# A nanobody interface on the strands of an S-protein homolog

A tyrosine on one strand of the target, an S-protein homolog from Turnera subulata, lay within reach of all three binding loops (CDRs) of the starting nanobody. Other aromatic side chains on the target's strands, bordered by charged loops, made up much of the remaining site.

Target: MNFFINHRSLLSLLALSLLLFTTTCSAKLLRVTMFNGRLRTAAMTVHCKSKINDLGPRKLKPAEEFQFEAEASTLYSCEFWLNEEESHLFDIYKPSRDKCATLGCNDNYFFWVLKQDGPCFMKWVNRDYQQICYPWN

Starting nanobody: QVQLVESGGGLVQAGGSLRLSCAASGIIDSIISYAWYRQDPGKQRALVARILPSGRTNYDDSVKGRFTISRDNAKNTVHLQMNSLKPEDTAVYYCNAYDYETNTNYWGQGTQVTVSS

This is the structural model for those sequences.
Amino acid sequence: MNFFINHRSLLSLLALSLLLFTTTCSAKLLRVTMFNGRLRTAAMTVHCKSKINDLGPRKLKPAEEFQFEAEASTLYSCEFWLNEEESHLFDIYKPSRDKCATLGCNDNYFFWVLKQDGPCFMKWVNRDYQQICYPWN
Amino acid sequence: QVQLVESGGGLVQAGGSLRLSCAASGIIDSIISYAWYRQDPGKQRALVARILPSGRTNYDDSVKGRFTISRDNAKNTVHLQMNSLKPEDTAVYYCNAYDYETNTNYWGQGTQVTVSS
């Protein structure tokens, strides 16, 4: 009797915990946006992927954006083709580097301006934007 | 090299609405953020609302659900629709623009909003 009652109670608690876990432990989704800020040049190609998710190449004209959602624990690296002969690799979202508490990104929103000399993170702060730039070389 | 001109402020009764406008001119092709700030007497300017090229917005908690920022790229204007106004919304409102190439913030002259009981 006690064993079956404890078993039923335990199963009910486990089921309730799993339900609460699935509703409260949904993967935290981040929005990562790249804006082609190279206004006076030709389009660039951006190809982003994680270990398991290849987003495919995207051609960005000047002032165009590419957005994707990333789980907070997932590294995304991109190849940036500035032209047919010049490309660079950069980790556009790196969990060990990109923390909203440090970067000040409200609503888990990561916004990058792709400039001629490299990507710049637009730090979402109080009164002013600040840029954190990562030169290609 | 950016000028911002605000308009649309004035006196309104509590519960009423106002629409602020900001016209941007000059070399604006690298402006990536427009915002509205407010300034209370003796205090620093505080963010009210911000809009990015992606359409992403950010609002101060005190105005969420009542104010809406929008951008008209064809006219180079930014608007703040202010609904359900309260006496606490009384302030000078400033338009702000951020240029990512020069890392420069530009400010308008401000427009007074006064909400009476």
């Amino acid at each position: 009797m006690n064993f079956f009652i404890n078993h039923r109670s335990l199963l009910s608690l486990l089921a309730l915990s799993l339900l609460l876990f699935t509703t409260t432990c949904s993967a935290k989704l981040l929005r990562v946006t790249m804006f082609n800020g190279r206004l006076r040049t030709a389009a660039m190609t951006v190809h982003c992927k994680s270990k398991i998710n290849d987003l495919g190449p995207r051609k960005l004209k000047p002032a165009e954006e590419f957005q994707f959602e990333a789980e907070a624990s997932t590294l995304y690296s991109c190849e940036f083709w500035l032209n047919e002969e010049e490309s660079h690799l950069f980790d556009i979202y790196k969990p060990s580097r990109d923390k909203c508490a440090t970067l000040g990104c409200n609503d888990n929103y990561f916004f990058w301006v792709l400039k001629q000399d490299g990507p710049c993170f637009m730090k979402w702060v109080n009164r002013d934007y600040q840029q954190i730039c990562y030169p290609w070389n | 090299q950016v000028q911002l001109v605000e308009s649309g402020g004035g006196l309104v009764q509590a519960g009423g609405s106002l629409r602020l406008s900001c016209a941007a001119s000059g070399i604006i092709d690298s402006i990536i953020s427009y915002a509205w700030y407010r300034q209370d007497p003796g205090k620093q300017r505080a963010l009210v609302a911000r809009i990015l090229p992606s359409g992403r917005t950010n609002y101060d908690d005190s105005v969420k659900g009542r104010f809406t920022i929008s951008r008209d790229n064809a006219k180079n204007t930014v608007h703040l629709q202010m609904n359900s106004l309260k006496p606490e919304d009384t302030a000078v409102y400033y338009c702000n623009a951020y240029d990512y190439e020069t890392n420069t913030n530009y400010w308008g002259q401000g427009t007074q909003v006064t909400v009476s009981s």

Numbering runs sequentially along each chain and follows no antibody scheme. All structures, and every gain, loss or lack of change described here, were estimated by computation rather than measured. Each variant was compared with the parent, the best design up to that point, and its mutations were kept only where stated.

## The loops around target Tyr129 and Glu65

The mutation S33D replaced a CDR1 serine that rested against target Tyr129. Predicted binding was weaker. The aspartate kept that contact, and CDR2 gained a few others, so the cost may have come from placing a poorly solvated charge against an aromatic ring.

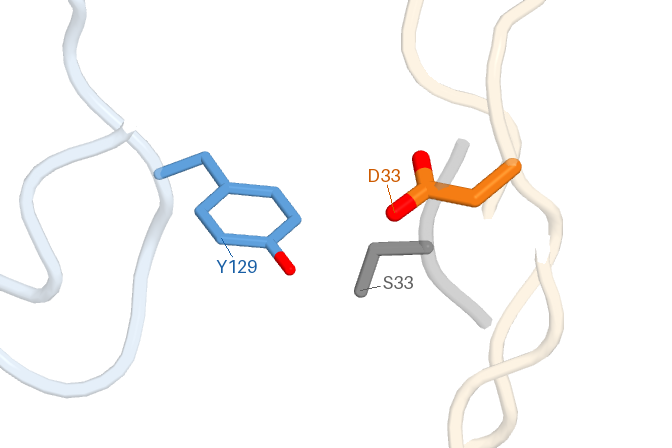
S33D beside target Tyr129, with the old side chain in gray, the new one in orange and target residues in blue. Here and below, any dashes link polar atoms that lie close in one sampled model; the description keeps to bonds found in a majority of the models.

The next variant combined S30T, P53A, S54D and Y98V. Binder Ser30 had grazed target Leu39, and Pro53 had grazed Phe35, Glu65 and Phe111. Binder Ser54 had hydrogen-bonded to target Glu65 and Tyr109, while Tyr98 in CDR3 lay against Met122 and Tyr129 and hydrogen-bonded to Gln131. By the model, this variant was far less likely to bind, and it could not be placed reliably on the target. Losing the tyrosine ring or putting an acid near Glu65 could have contributed, but neither was tested alone.

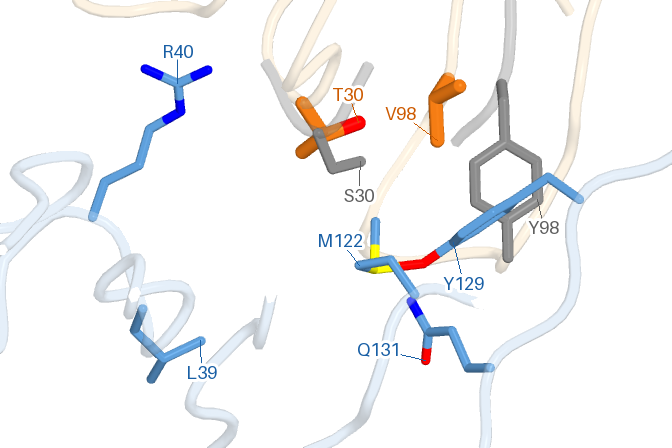
Y98V and S30T with target Leu39, Arg40, Met122, Tyr129 and Gln131.

S54R changed only the CDR2 serine, whose backbone bonded to target Glu65 and whose side chain bonded to Tyr109. The mutation was predicted to be neutral. Arginine lost both bonds and leaned on Glu65 without forming a salt bridge, suggesting that the serine's bonds were replaceable.

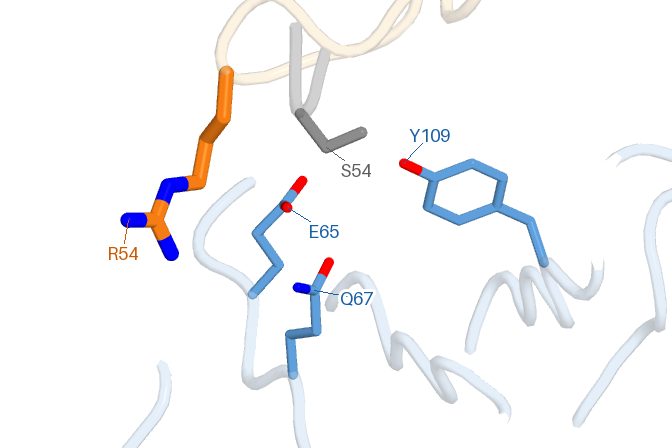
S54R with target Glu65, Gln67 and Tyr109.

S54G removed the same serine's side chain, and with it the hydroxyl that reached target Tyr109. The modelled interface improved, and this variant became the parent. Glycine only brushed Glu65, but binder Ser33 and Arg50 gained hydrogen bonds to target Tyr129, and Pro53 settled against Phe111. Glycine permits backbone angles that other residues disfavor, which may have let the loop seat more closely.

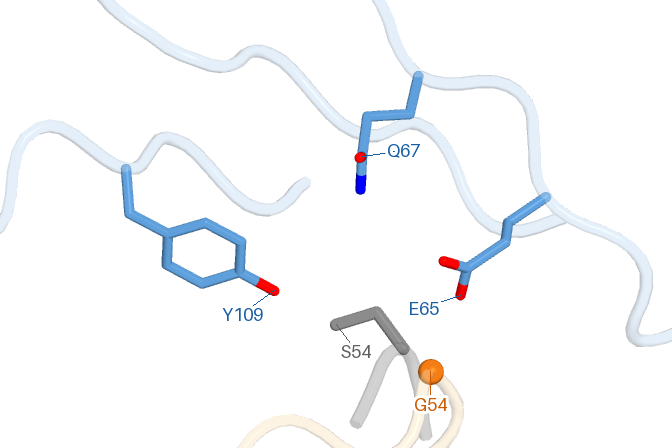
S54G with target Glu65, Gln67 and Tyr109.

## The nonpolar patch around target Phe35 and Leu39

P53G, R56Q, Y98L and Y100W were introduced together. In the parent, Pro53 contacted target Phe35 and Phe111, Arg56 contacted Tyr109, and Tyr98 met Met122, Tyr129 and Gln131. Binder Tyr100 lay across target Phe35, Gly37, Val113 and Lys115, with hydrogen bonds to Gly37 and Gln131. Predicted binding was much weaker. Gln56 and Trp100 preserved the packing, but Trp100 lacked the hydrogen bonds, and Gly53 and Leu98 made only glancing contacts. Binder Ser33 also left target Tyr129. These losses probably added up, although no single mutation could be blamed.

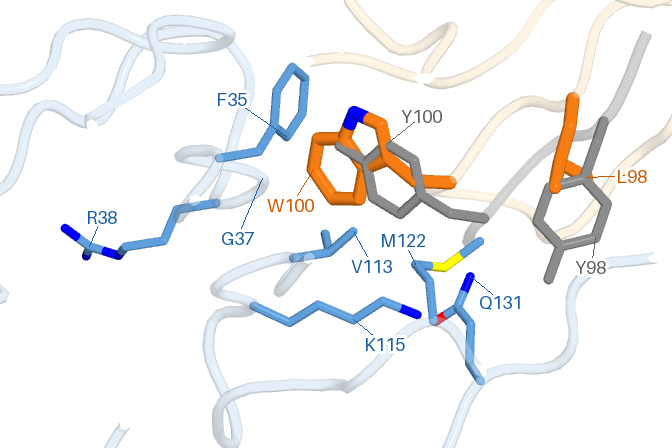
Y100W and Y98L with target Phe35, Gly37, Val113, Lys115, Met122 and Gln131.

S30M lengthened a CDR1 residue that had scarcely reached target Leu39. It was predicted to be deleterious. Methionine did pack against Leu39, but binder Leu52 lost contact with target Tyr109, and binder Asn105 lost its hydrogen bond to Asp128. The local gain may have come at the expense of the fit elsewhere.

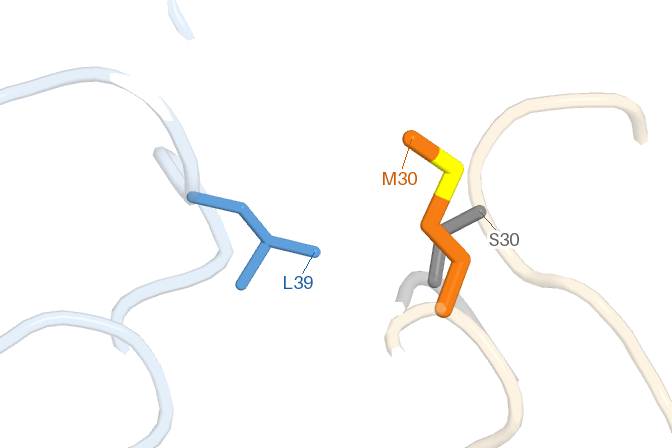
S30M beside target Leu39.

## CDR2 against target Tyr109 and Trp124

R56Y replaced a CDR2 arginine that lay on target Tyr109 and no longer showed the starting design's salt bridge to Asp107. Predicted binding was stronger, and the mutation joined S54G in the parent. The tyrosine covered target Asn106, Asp107 and Tyr109 and hydrogen-bonded to Asp107. Binder Arg50 gained a bond to Asn106, and the Pro53 backbone gained one to Tyr109. A rigid ring probably fitted this surface better than a flexible chain.

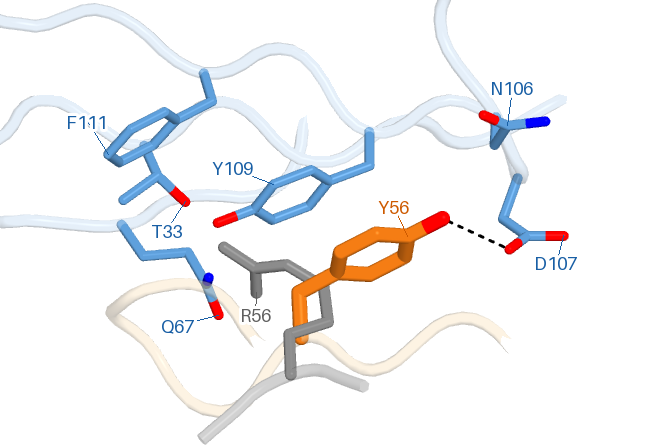
R56Y with target residues including Asn106, Asp107, Tyr109 and Phe111.

R50I altered the CDR2 arginine that rested on target Trp124 and hydrogen-bonded to Asn106 and Tyr129. The modelled interface deteriorated sharply. Isoleucine touched Trp124 and Tyr129 but could make neither bond, and the bonds from binder Ser33 to Tyr129 and from Tyr56 to Asp107 also disappeared. Arginine appeared to anchor a polar network that nonpolar packing could not replace.

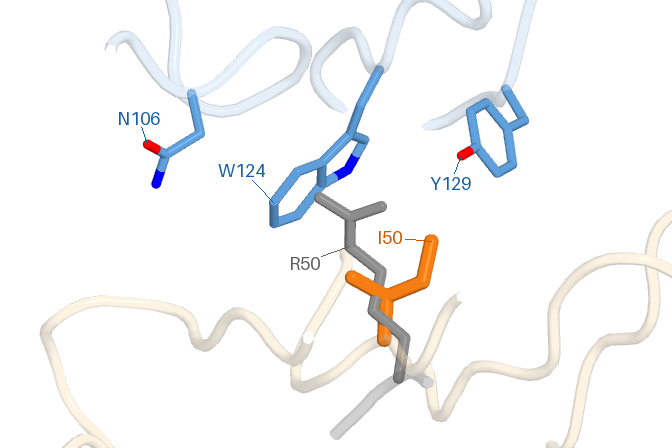
R50I with target Asn106, Trp124 and Tyr129.

Y56W enlarged the binder ring that contacted target Asn106, Asp107 and Tyr109. Predicted binding was essentially unchanged. Tryptophan stayed on Asn106 and Tyr109 but lost Asp107, which suggested that aromatic packing mattered more here than that hydrogen bond.

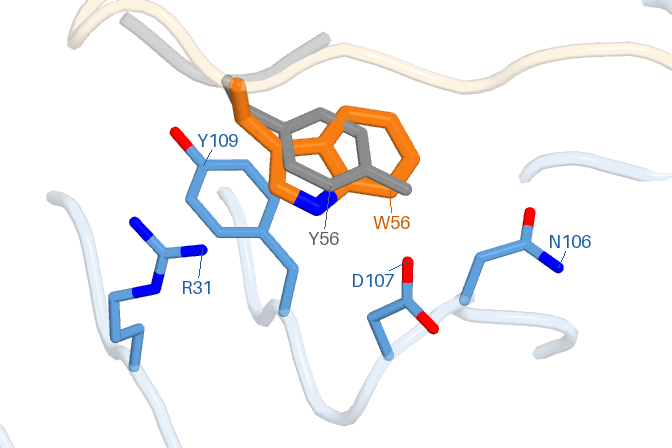
Y56W with target Arg31, Asn106, Asp107 and Tyr109.

## CDR1, CDR3 and the surface from target Phe35 to Gln131

Another variant carried D29F, I32H, T57A and Y100F. Binder Asp29 and Thr57 had lightly touched target Leu39 and Asp107, respectively, while Ile32 sat against Phe35, Phe111 and Met122. Binder Tyr100 had spanned target Phe35, Gly37, Leu39, Val113 and Lys115, bonding to Gly37, Lys115 and Gln131. The combination was predicted to be strongly deleterious. The nanobody shifted, its residues 29, 32 and 57 made no stable contact, and Ser33 lost target Tyr129. Phe100 moved toward target Phe111 and Met122. A polar histidine on the nonpolar patch was a plausible cause, but was not isolated.

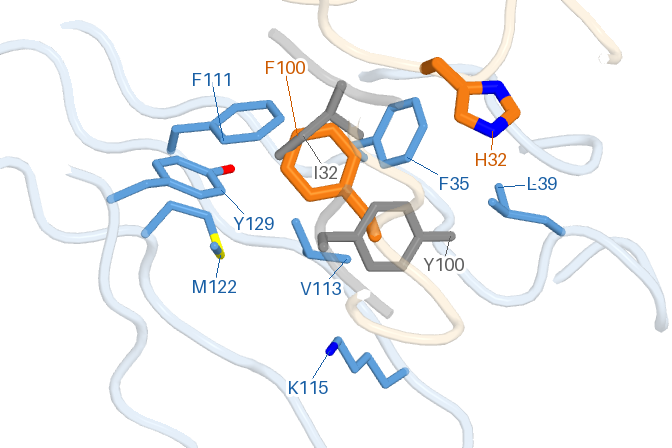
Y100F and I32H with target residues including Phe35, Phe111, Val113 and Met122.

Y34F removed the hydroxyl from a CDR1 tyrosine with no persistent target contact. By the model, the variant was about as likely to bind as the parent. Phenylalanine also stayed clear of the target, which probably explained the tolerance.

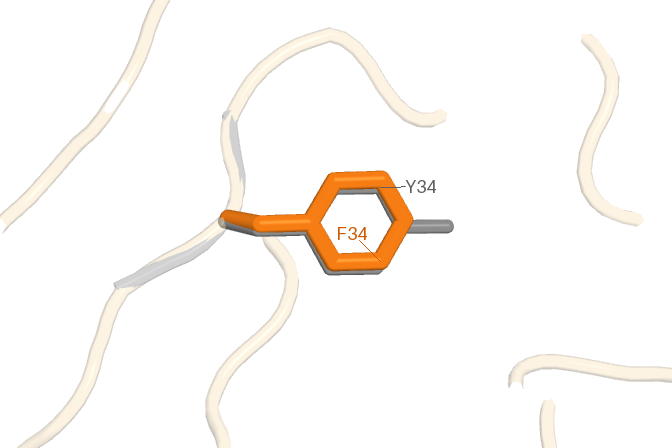
Y34F, with no target residue near enough to be drawn.

S30G, Y100N, N103G and N105H formed the next variant. Binder Ser30 had skimmed target Leu39, and Tyr100 had covered the patch around Phe35. In CDR3, Asn103 had skimmed target Tyr129 and Gln131, and Asn105 had hydrogen-bonded to Asp128. The net effect was predicted to be neutral. Gly30 remained marginal, and Gly103 lost contact. Asn100 gave up Phe35 but touched Val113 and Met122 and bonded to Lys115 and Gln131, while His105 kept the Asp128 bond and added packing on Tyr129. These contacts may have offset the missing ring.

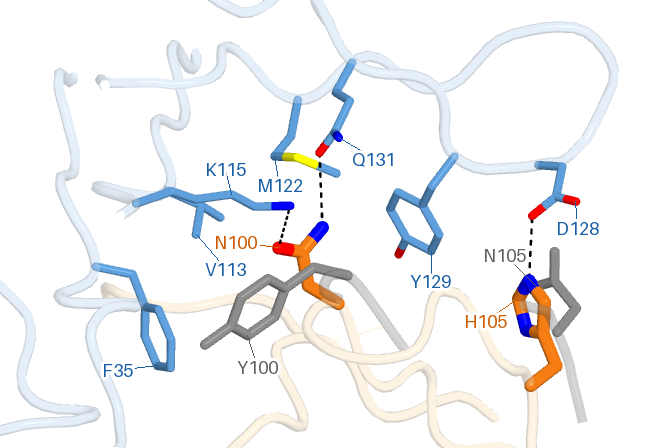
Y100N and N105H with target residues including Phe35, Lys115, Asp128, Tyr129 and Gln131.

N103D placed a charge on the binder residue at the fringe of target Tyr129 and Gln131. The modelled interface neither improved nor deteriorated appreciably. Aspartate made the same faint contacts, consistent with a position where solvent could accommodate the charge.

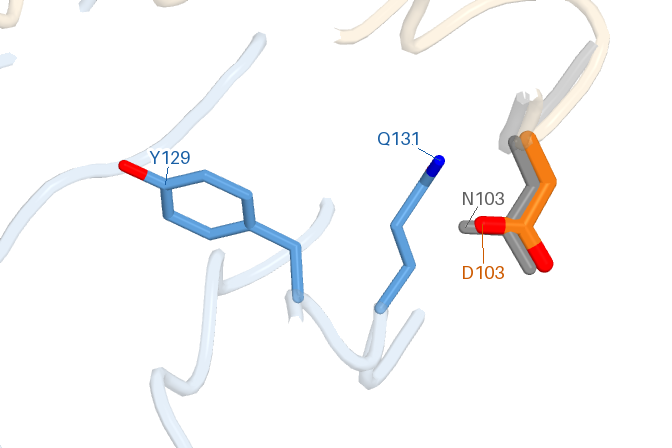
N103D with target Tyr129 and Gln131.

I31L, Y56H, T57A and Y100F were then combined. Binder Ile31 in CDR1 had made no lasting contact, Tyr56 had covered target Asn106, Asp107 and Tyr109, and Thr57 had brushed Asp107. Binder Tyr100 had occupied the Phe35 patch, with its hydroxyl bonded to the target Gly37 backbone. Predicted binding was stronger, and all four mutations entered the parent. Phe100 lost the Gly37 bond but retained the packing and the backbone bonds to Lys115 and Gln131. His56 kept only Tyr109, and Leu31 and Ala57 had no steady contacts. Binder Asn58 gained a bond to target Asp107 and Asp29 packed on Leu39, while Arg50 and Pro53 each lost a bond. The contacts did not clearly explain the gain. It did suggest that T57A and Y100F were not by themselves responsible for the earlier shifted pose.

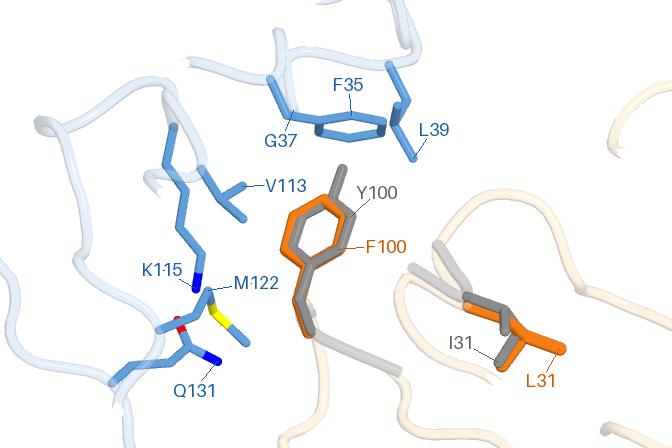
Y100F and I31L with target residues including Phe35, Gly37, Leu39, Val113 and Lys115.

Y98F removed the CDR3 hydroxyl that bonded to target Gln131, from a ring lying on Met122 and Tyr129. Predicted binding stayed about the same. Phenylalanine preserved the packing, and binder Asn103 picked up a bond to Gln131, possibly compensating for the lost one.

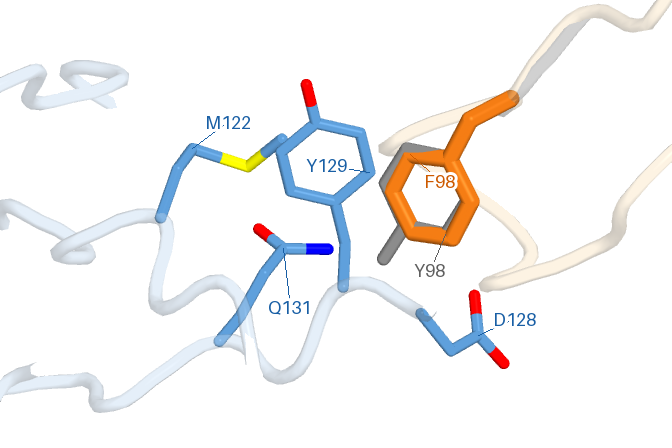
Y98F with target Met122, Asp128, Tyr129 and Gln131.

## What the predictions favor at this site

The best design carried I31L, S54G, R56H, T57A and Y100F relative to the start. Its interface was modelled with confidence, and its predicted binding was much stronger than that of the starting nanobody.

Final nanobody: QVQLVESGGGLVQAGGSLRLSCAASGIIDSLISYAWYRQDPGKQRALVARILPGGHANYDDSVKGRFTISRDNAKNTVHLQMNSLKPEDTAVYYCNAYDFETNTNYWGQGTQVTVSS

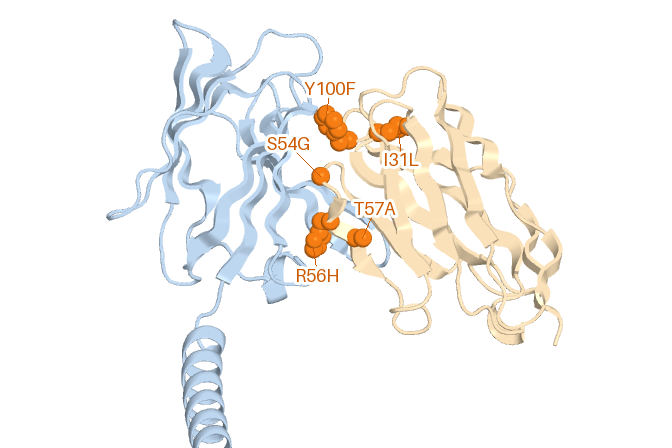
The final complex, with the target in pale blue, the binder in pale orange and side chains that differ from the start as orange spheres.

The predictions favored a binder with arginine at position 50, packed on target Trp124 and bonded to Tyr129, and an uncharged serine at 33 beside it. In CDR2 they favored glycine at 54 and an aromatic ring at 56 against target Tyr109. Tyrosine or phenylalanine suited binder position 98, over target Met122 and Tyr129. Either ring also suited position 100, on the Phe35 patch with backbone bonds to Lys115 and Gln131, although asparagine was tolerated in one combination. Binder Ile32 and Pro53 covered target Phe35 and Phe111, but the case for keeping them rested on their contacts and on combined variants. At the rim, binder Asp29 and Glu101 paired with target Arg40, and positions 34 and 103 accepted conservative changes.

The models argued against aspartate at binder position 33, methionine at 30 and, most strongly, isoleucine in place of Arg50. More tentatively, they disfavored trading the ring at 98 for an aliphatic side chain or putting a polar residue at 32.